The binder, an antibody Fv, covered a mostly helical surface of a nucleotidyltransferase domain-containing protein from Bordetella bronchiseptica, where hydrophobic side chains lay among charged ones. All structures and binding effects below were computed predictions, not measurements.

Target sequence: MRHLDRVIEWLLVALDLADVTGVWLYGSYVRGAPDARDVDVMVRFKDGRADHAVKLRRRIEAEFEREFALPLHAIFLSEKEFREEATRVFVVLREAQRIK

Starting design: VH: QVQLVQSGAEVKKPGASVKVSCKASGYIIDSYFTSWVRQAPGQGIEWMGWIKGDDGLKNYAQKVQGRVTMTTDRSTSTAYMDLRSLRSDDTAVYYCARLTLLVRPNLTEDEKKDVWGQGTTVTVSS VL: DVVMTQSPLSLPVTLGQPASISCRSSQSLLSEGGNNFLNWFQQRPGQSPRRLIYKASDRMSGVPDRFSGSGSGTDFTLKISRVEAEDVGFYYCMQTNQFPFTFGGGTKVEIK

Predicted complex (target, then binder):
């Protein structure tokens, strides 16, 4: 099993929540860069769930680094923010792999 | 088979609005980016914007910002482009297209295929 | 907006001969990911546009290998190794690196 496949599987379990409506991997790690020093993820979550999202982000960043010895840099956007930040979202999505 | 079929030609006066439909067969329109472009007579191609209904994403070209609304209807698998406050220089053939705008790793063969509507002529004259 | 400049505007060619079309962008189209967000489209007379090339050099499914794209950053080229009668029409480059997406002015390819 490739290291990327293990990362995807872990993230899918950690983010298997009804409040999470989308998950995308991006950045140099997903592109297979040999010098990648972190993993980047964008998470979309339901409107009105910001307190839960903050706690979830902190938890998965800590647990991911413990599991993989790499930092996870997570961007959490509510569905409203996702729509309102279309340019930033597009720059991520165009080279991202959607996993959820 | 996958295809996009657009509504018929329209003749409008300046100041009116036009709403062009774009019905998808063989796939659910909300699941993909749908782009709208136009081509004035004897001119090149101009991008107007795109929409992805499932994600609530849309972006419009600045030239038409404030006058255009793009929507999708999942139940009929149809995209719409509504252009308001028409001017004579809005006279063009309008196309909808499913264009893959992604360059992510591991694109499927289906993701490497574009689908184009047949075009809708909109004529704006006094 | 990113300005896309094509040359030549008109390109008469003899059947079976090569054709080359240039496209320059006012800004780099190379992303941090190392991808050039440059596309080439063909529009045959009376037809909807058809994309030939994405990522500057990758052919779309079903596009003949006589079409090739090259270049990076701000300078790009579409080549047709041997022009066929069905290749008559307009060719456009299009950048998808930043909004609004913009097309070049077009190049008319015709048989002389």
């Amino acid at each position: 099993m490739r290291h990327l496949d293990r990362v995807i599987e872990w993230l899918l379990v950690a983010l298997d929540l009804a409040d999470v409506t989308g998950v995308w991997l991006y950045g140099s790690y997903v592109r297979g860069a040999p010098d990648a020093r972190d993993v980047d993820v964008m998470v979309r979550f339901k409107d009105g769930r910001a307190d839960h999202a903050v706690k979830l982000r902190r938890r998965i960043e800590a647990e991911f680094e413990r599991e993989f010895a790499l930092p996870l840099h997570a961007i959490f956007l509510s569905e409203k923010e996702f729509r309102e930040e279309a340019t930033r979202v597009f720059v991520v999505l165009r080279e991202a792999q959607r996993i959820k | 088979q996958v295809q996009l079929v657009q509504s018929g030609a329209e003749v409008k006066k300046p100041g009116a609005s036009v709403k062009v439909s774009c019905k998808a067969s063989g796939y659910i329109i909300d699941s993909y980016f749908t782009s709208w472009v136009r081509q004035a007579p004897g001119q090149g191609i101009e991008w107007m914007g795109w929409i992805k209904g499932d994600d609530g994403l849309k972006n419009y070209a600045q030239k038409v910002q404030g006058r255009v609304t793009m929507t999708t209807d999942r139940s009929t698998s149809t995209a719409y482009m509504d252009l308001r406050s028409l001017r004579s220089d809005d006279t063009a053939v309008y196309y909808c297209a499913r264009l893959t705008l992604l360059v992510r790793p591991n694109l499927t063969e289906d993701e490497k295929k574009d689908v184009w509507g047949q075009g809708t002529t909109v004529t704006v004259s006094s | 907006d990113v300005v896309m400049t094509q040359s030549p505007l008109s390109l008469p060619v003899t059947l079976g001969q090569p054709a080359s079309i240039s496209c320059r962008s006012s800004q780099s189209l190379l992303s941090e990911g190392g991808n050039n967000f440059l596309n080439w489209f063909q529009q045959r007379p009376g037809q909807s546009p058809r994309r030939l090339i994405y990522k500057a050099s990758d052919r779309m499914s079903g596009v003949p290998d006589r079409f090739s794209g090259s270049g990076s950053g701000t300078d790009f080229t579409l080549k047709i190794s041997r022009v066929e009668a069905e290749d008559v029409g307009f060719y456009y480059c299009m950048q998808t690196n930043q909004f609004p997406f913009t097309f070049g002015g077009g190049t008319k390819v015709e048989i002389k």

Numbering ran sequentially along each chain. Binder residues are marked heavy or light, and unmarked residues belong to the target.

At the start, heavy Trp50, light Phe99 and light Phe101 gathered around Phe90. Heavy CDR3 and light CDR1 and CDR3 met the helical pair Arg94 and Glu95, while heavy Asp55 formed salt bridges with the strand residues Arg44 and Arg98. This design was the first running best.

## Variant 1

For this binder, heavy p.Val103Ile with light p.Phe99Glu and p.Phe101Glu was predicted to hinder binding. Heavy Val103 in CDR3 had touched Glu95 and shared a backbone hydrogen bond with Arg94, whereas isoleucine held no lasting contact. Both light CDR3 phenylalanines had rested against Phe90, but the glutamates paired with Arg88 in a different binding pose. Salt bridges may have been a poor exchange for hydrophobic cover, though no edit was isolated.

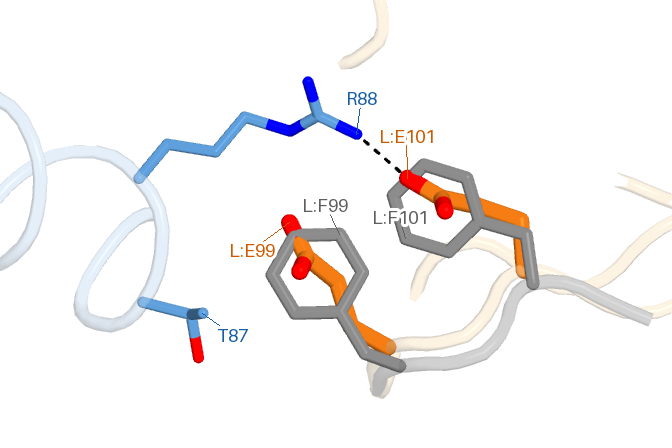
Light p.Phe99Glu and p.Phe101Glu near Thr87 and Arg88, with the old binder laid onto the new pose, old side chains gray, new ones orange and target residues blue. Only one of the repeated predictions is pictured each time, with dashes for its possible hydrogen bonds; only those that persist from model to model count as bonds in the text.

## Variant 2

Modeling suggested that heavy p.Leu57Pro may render the binder less potent at binding than the running best. The CDR2 leucine had lain against Phe82 and Val89; proline met Ala86 and Thr87 as the binder shifted. Heavy Asp55 traded Arg44 and Arg98 for Arg83, and light Phe99 left Phe90. The short, rigid ring probably could not replace leucine's reach.

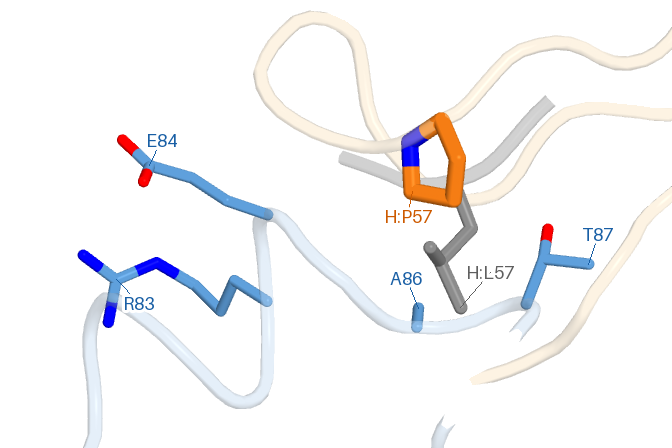
Heavy p.Leu57Pro near Arg83, Ala86 and Thr87, with the old binder laid onto the new pose.

## Variant 3

Here light p.Phe37Ile raised predicted binding. The CDR1 phenylalanine had touched Arg94 and Glu95, and isoleucine kept only Arg94. However, heavy Phe33 reached Phe90, heavy Val103 settled against Arg94, and heavy Arg104 hydrogen-bonded to the Ala96 backbone. A smaller hydrophobic side chain may have let the heavy loops seat better. This became the running best.

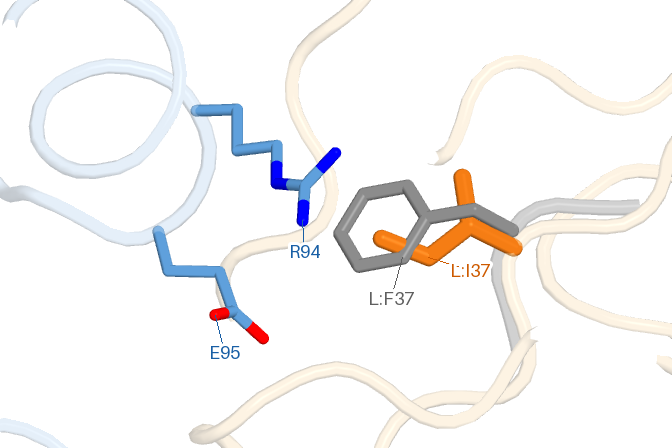
Light p.Phe37Ile beside Arg94 and Glu95.

## Variant 4

When heavy p.Leu57Met and light p.Ile37Val and p.Phe101Leu were introduced into the running best, modeled binding declined sharply. Methionine kept Val89 and reached Leu93 but gave up Phe82 and Ala86. Valine only grazed Arg94, while light Leu101 stayed on Phe90. The binder moved, breaking the salt bridge from heavy Asp55 to Arg44. All three edits preserved hydrophobicity, so shape seemed to matter too.

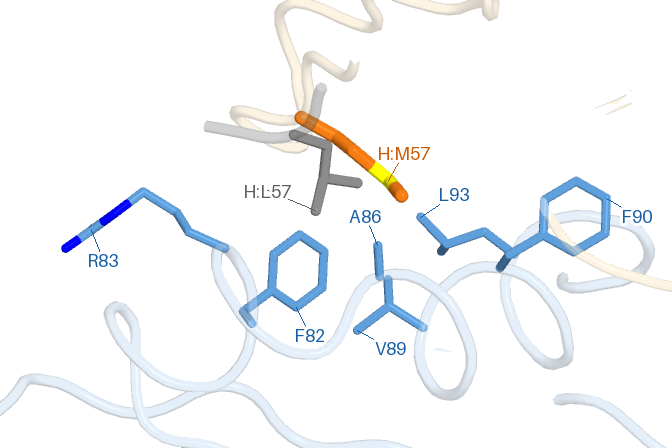
Heavy p.Leu57Met among Phe82, Ala86, Val89 and Leu93.

## Variant 5

Logged light p.Asn35Lys. Predicted affinity for the target: roughly maintained. The CDR1 asparagine had hydrogen-bonded to Glu95, but lysine found no stable partner despite its complementary charge. Heavy Phe33 also left Phe90, and light Ile37 left Arg94. The hydrogen bond appeared dispensable, at least with lysine in its place. The edit was not carried forward.

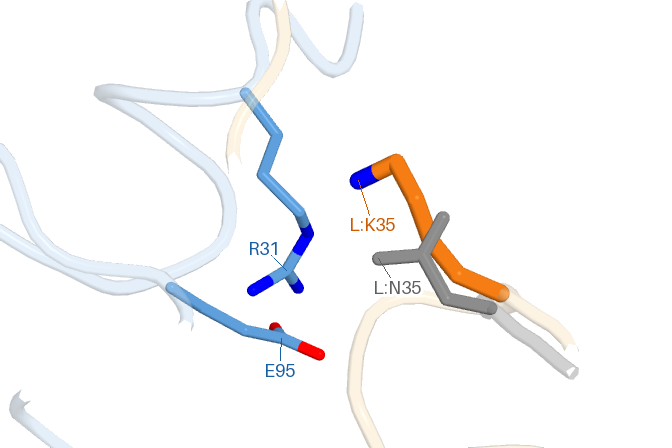
Light p.Asn35Lys near Arg31 and Glu95.

## Variant 6

Computed affinity after light p.Ser31Asp stood far below that of the running best. Serine in CDR1 had hydrogen-bonded to Glu95, and with aspartate the binder could not be placed reliably. Replacing a small hydroxyl with a carboxylate probably set two negative charges against each other.

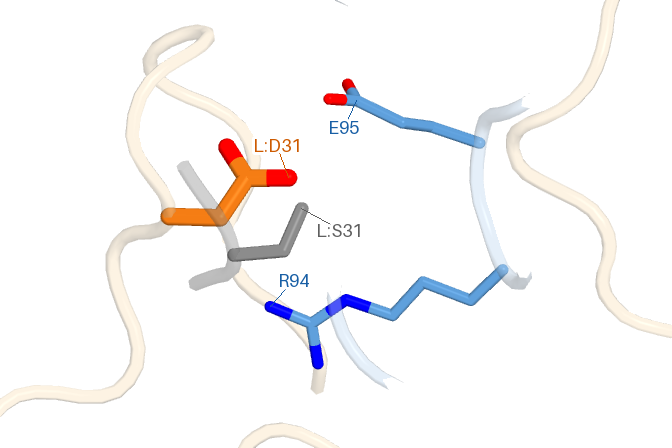
Light p.Ser31Asp near Arg94 and Glu95.

## Variant 7

For this binder, heavy p.Leu57Tyr and p.Leu101Gln with light p.Gly33Leu were predicted to hinder binding severely. Tyrosine hydrogen-bonded to the Ala86 backbone but abandoned Phe82 and Val89. In heavy CDR3, position 101 moved from Phe90 to Arg94, and heavy Val103 lost its backbone bond to Arg94. In light CDR1, leucine replaced glycine's backbone bond to Glu95 with contacts to Gly27, Arg31 and Glu95. Those gains apparently could not offset the losses.

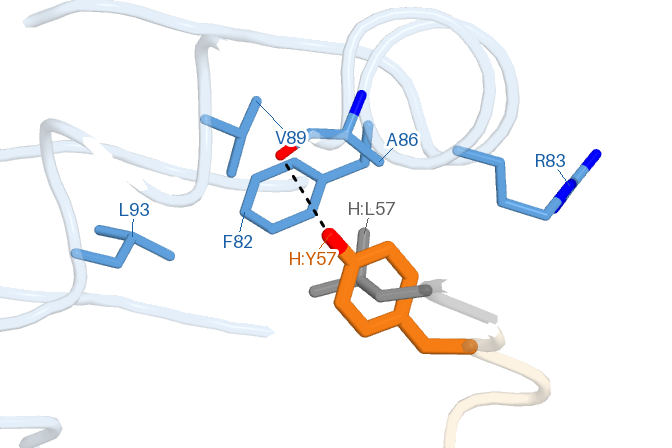
Heavy p.Leu57Tyr near Phe82, Ala86 and Val89.

## Variant 8

By prediction, heavy p.Asp55Glu with light p.Ser31Arg and p.Asn35Asp may render the binder far less potent at binding than the running best. Heavy Asp55 had bridged Arg44 and Arg98 and touched Phe82, and both light residues had hydrogen-bonded to Glu95. No dependable complex emerged. Disturbing both polar sites, including placing an acid near Glu95, was a plausible cause.

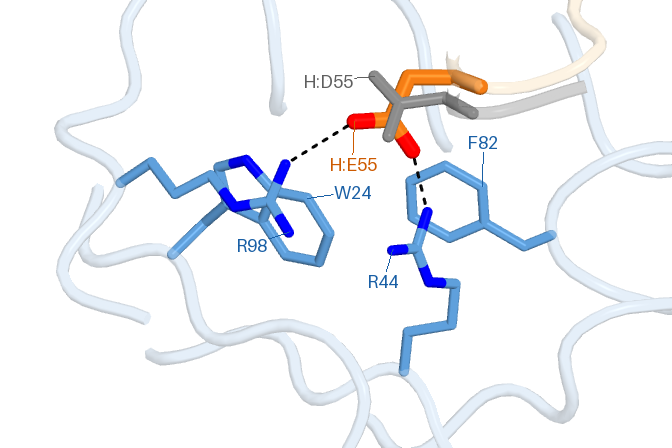
Heavy p.Asp55Glu near Arg44, Phe82 and Arg98.

## Variant 9

Here heavy p.Phe33Asn kept predicted binding about steady. The CDR1 ring had leaned on Phe90, whereas asparagine made no persistent contact. Heavy Trp50 also lost Phe90, and light Thr96 lost a backbone bond to Arg94. The contacts did not explain why this cost so little. The running best was unchanged.

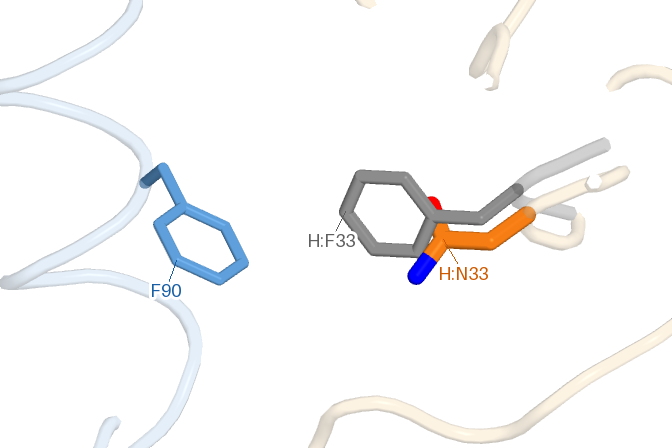
Heavy p.Phe33Asn near Phe90.

## Variant 10

When light p.Asn97Glu was introduced into the running best, modeled binding held about steady. This CDR3 position kept its backbone hydrogen bond to Arg94, while its side-chain hydrogen bond became a salt bridge. The cost of stripping water from the charges may have canceled their attraction. The edit was not kept.

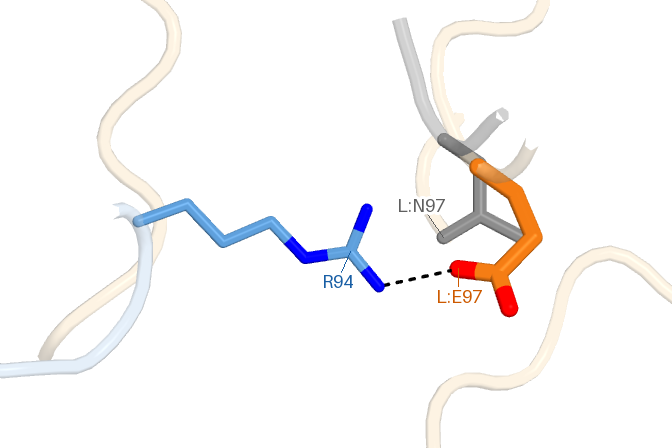
Light p.Asn97Glu beside Arg94.

## Variant 11

Logged light p.Asn35Leu. Predicted affinity for the target: greatly worsened. Leucine could not supply asparagine's hydrogen bond to Glu95, and the binder's placement became uncertain. Since lysine had lost that bond harmlessly, the likelier problem was a branched, nonpolar group beside the carboxylate.

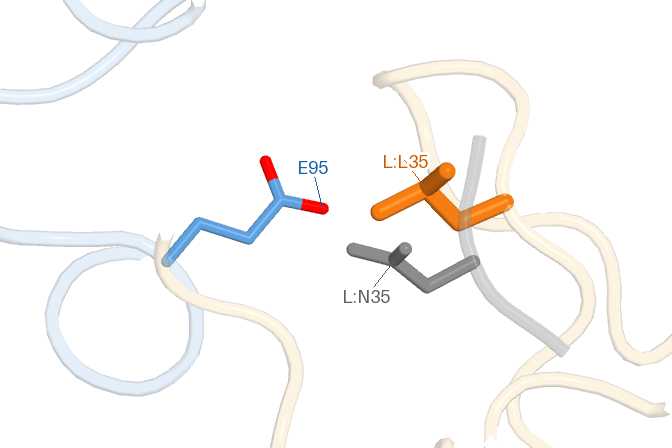
Light p.Asn35Leu near Glu95.

## Variant 12

Computed affinity after heavy p.Asp55Trp and p.Val103Gly with light p.Gly33Arg stood far below that of the running best. Tryptophan removed the charge that had paired with Arg44 and Arg98. Glycine removed the side chain lying against Arg94 and Glu95, and arginine added bulk where the light backbone had bonded to Glu95. No trustworthy pose remained to separate these effects.

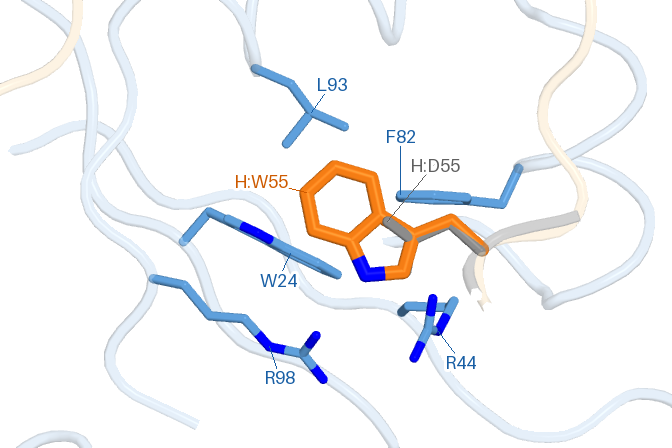
Heavy p.Asp55Trp near Arg44, Phe82 and Arg98.

## Variant 13

For this binder, heavy p.Val103Pro was predicted to hinder binding greatly. Valine had touched Arg94 and Glu95 and bonded backbone to backbone with Arg94; the proline variant had no well-defined binding position. Proline lacks an amide hydrogen and restricts the backbone, either of which could have disrupted this part of CDR3.

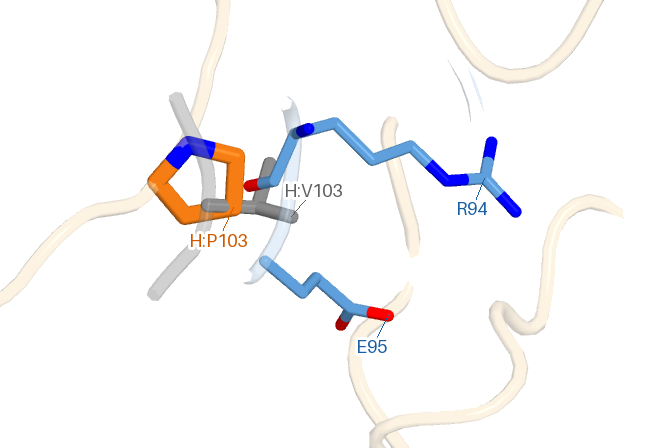
Heavy p.Val103Pro near Arg94 and Glu95.

## Variant 14

In the model, heavy p.Leu57Glu with light p.Asn97Asp and p.Phe99Gln may render the binder much less potent at binding than the running best. No reliable arrangement was found. An acid at light 97, facing Arg94, had been tolerated before, albeit a longer one. Suspicion therefore fell more on the polar replacements for heavy Leu57, against Phe82, Ala86 and Val89, and light Phe99, against Thr87 and Phe90.

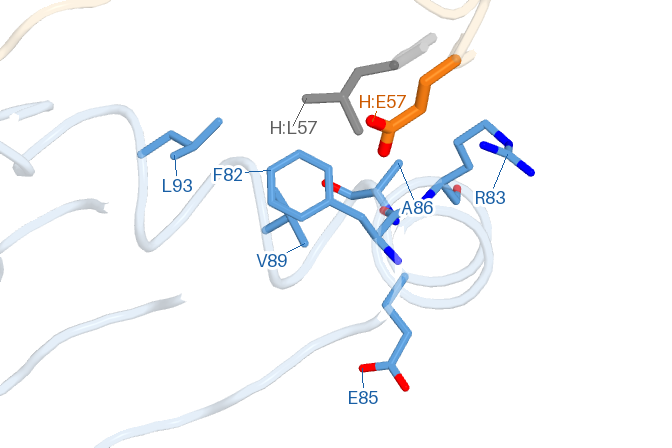
Heavy p.Leu57Glu near Phe82, Ala86 and Val89, with the variant laid onto the earlier design's pose.

## Variant 15

Here light p.Ile37Asp lowered predicted binding steeply. Isoleucine had rested against Arg94, and aspartate left the complex without a convincing model. Although arginine is positive, this position probably needed nonpolar contact with its side chain, and nearby Glu95 may have repelled the acid.

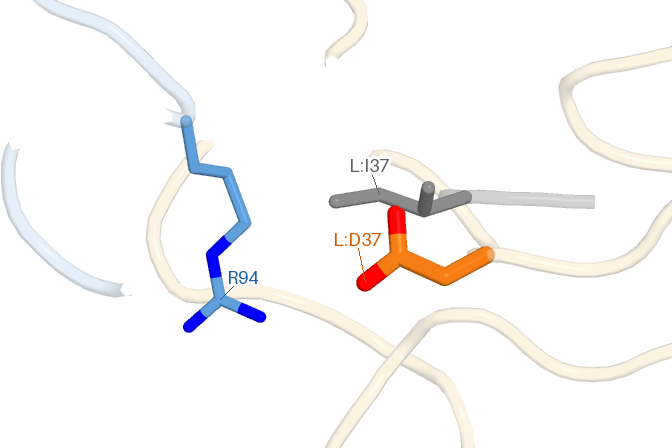
Light p.Ile37Asp near Arg94.

## Variant 16

When heavy p.Val103Thr was introduced into the running best, modeled binding improved. Valine's backbone bond and nonpolar contacts gave way to a hydrogen bond from threonine's side chain to the Arg94 backbone. Heavy Leu101 moved from Phe90 to Arg94, heavy Arg104 also met Arg94, and heavy Pro105 reached Glu95. A hydroxyl on a valine-sized side chain seemed to suit the exposed backbone. This became the running best.

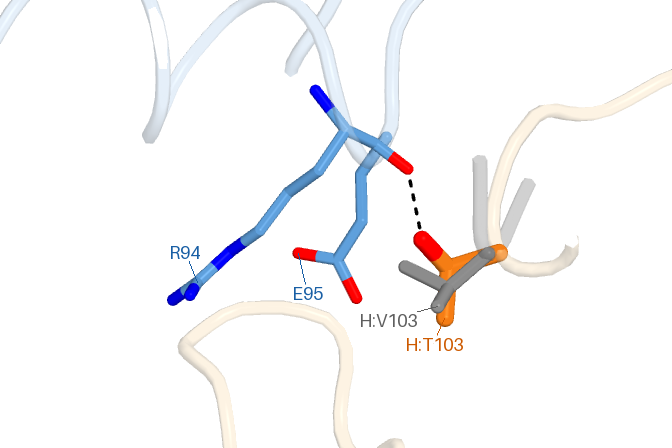
Heavy p.Val103Thr beside Arg94 and Glu95.

## Variant 17

Logged heavy p.Asp55Glu and p.Pro105Asp with light p.Phe99Met. Predicted affinity for the target: much worsened. The longer glutamate kept Arg98 but lost Arg44 and Phe82. Heavy Pro105 in CDR3 had nestled against Val30, Glu95 and Ala96, whereas aspartate held no regular contact. Methionine preserved the contact with Phe90, making the heavy edits the likelier causes.

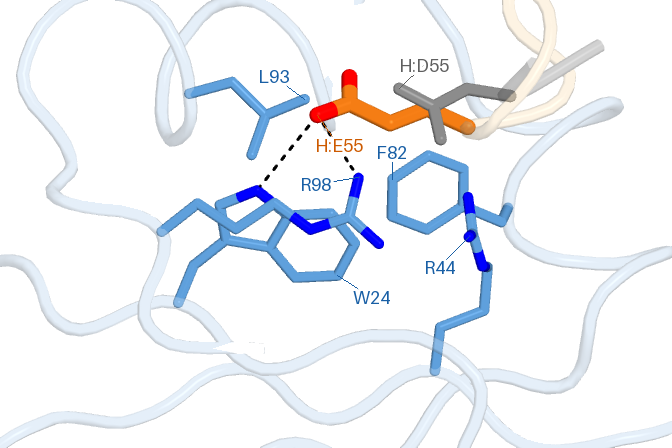
Heavy p.Asp55Glu near Arg44, Phe82 and Arg98.

## Variant 18

Computed affinity after light p.Gly33Trp, p.Asn97Ile and p.Phe99Met stood above that of the running best. Where glycine had offered a backbone bond to Glu95, tryptophan spread across Tyr26, Gly27, Ser28, Arg31 and Glu95. Isoleucine gave up the side-chain hydrogen bond to Arg94 but kept the backbone one. Methionine stayed on Phe90, and heavy Leu101 returned there. The broad indole contact was a plausible source of the gain, but it was never tested alone. All three edits were kept.

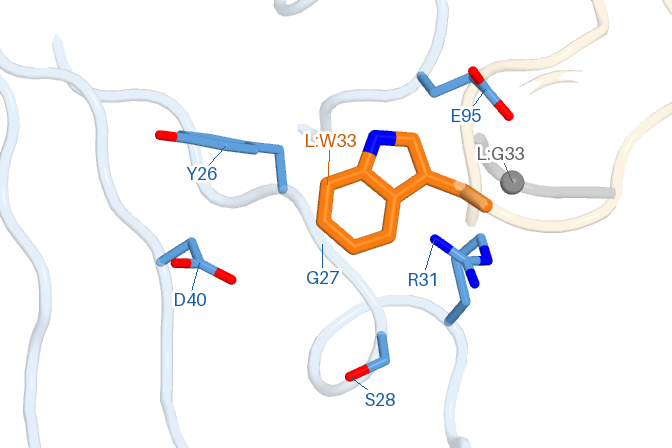
Light p.Gly33Trp among Tyr26, Gly27, Ser28, Arg31 and Glu95.

## The resulting design

Variant 18 was the overall best, with a confidently modeled interface and predicted binding far better than the start. It carried heavy p.Val103Thr and light p.Gly33Trp, p.Phe37Ile, p.Asn97Ile and p.Phe99Met.

Final sequence: VH: QVQLVQSGAEVKKPGASVKVSCKASGYIIDSYFTSWVRQAPGQGIEWMGWIKGDDGLKNYAQKVQGRVTMTTDRSTSTAYMDLRSLRSDDTAVYYCARLTLLTRPNLTEDEKKDVWGQGTTVTVSS VL: DVVMTQSPLSLPVTLGQPASISCRSSQSLLSEWGNNILNWFQQRPGQSPRRLIYKASDRMSGVPDRFSGSGSGTDFTLKISRVEAEDVGFYYCMQTIQMPFTFGGGTKVEIK

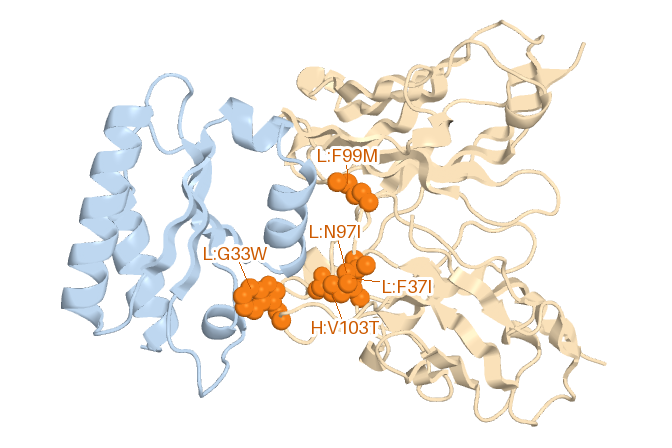
The whole final complex, with the target pale blue, the binder pale orange and side chains that differ from the start as orange spheres.

## What the target wanted

The predictions favored close, mostly uncharged contacts around Arg94 and Glu95: isoleucine at light 37, threonine at heavy 103 and serine at light 31. Light 35 accepted asparagine or lysine, and light 97 varied while keeping its backbone bond. Tryptophan at light 33 extended the interface toward Tyr26 and Arg31, though it was favored only in combination.

The favored designs also covered Phe90 with hydrophobic side chains at heavy 50 and 101 and light 99 and 101. They retained heavy Leu57 against Phe82, heavy Pro105 against Val30 and Ala96, and the short heavy Asp55 between Arg44 and Arg98.

Single edits argued against aspartate at light 31 or 37, leucine at light 35, and proline at heavy 57 or 103. Combined edits more tentatively argued against replacing heavy Asp55 or making light 99 and 101 polar. An added salt bridge did not by itself raise predicted affinity.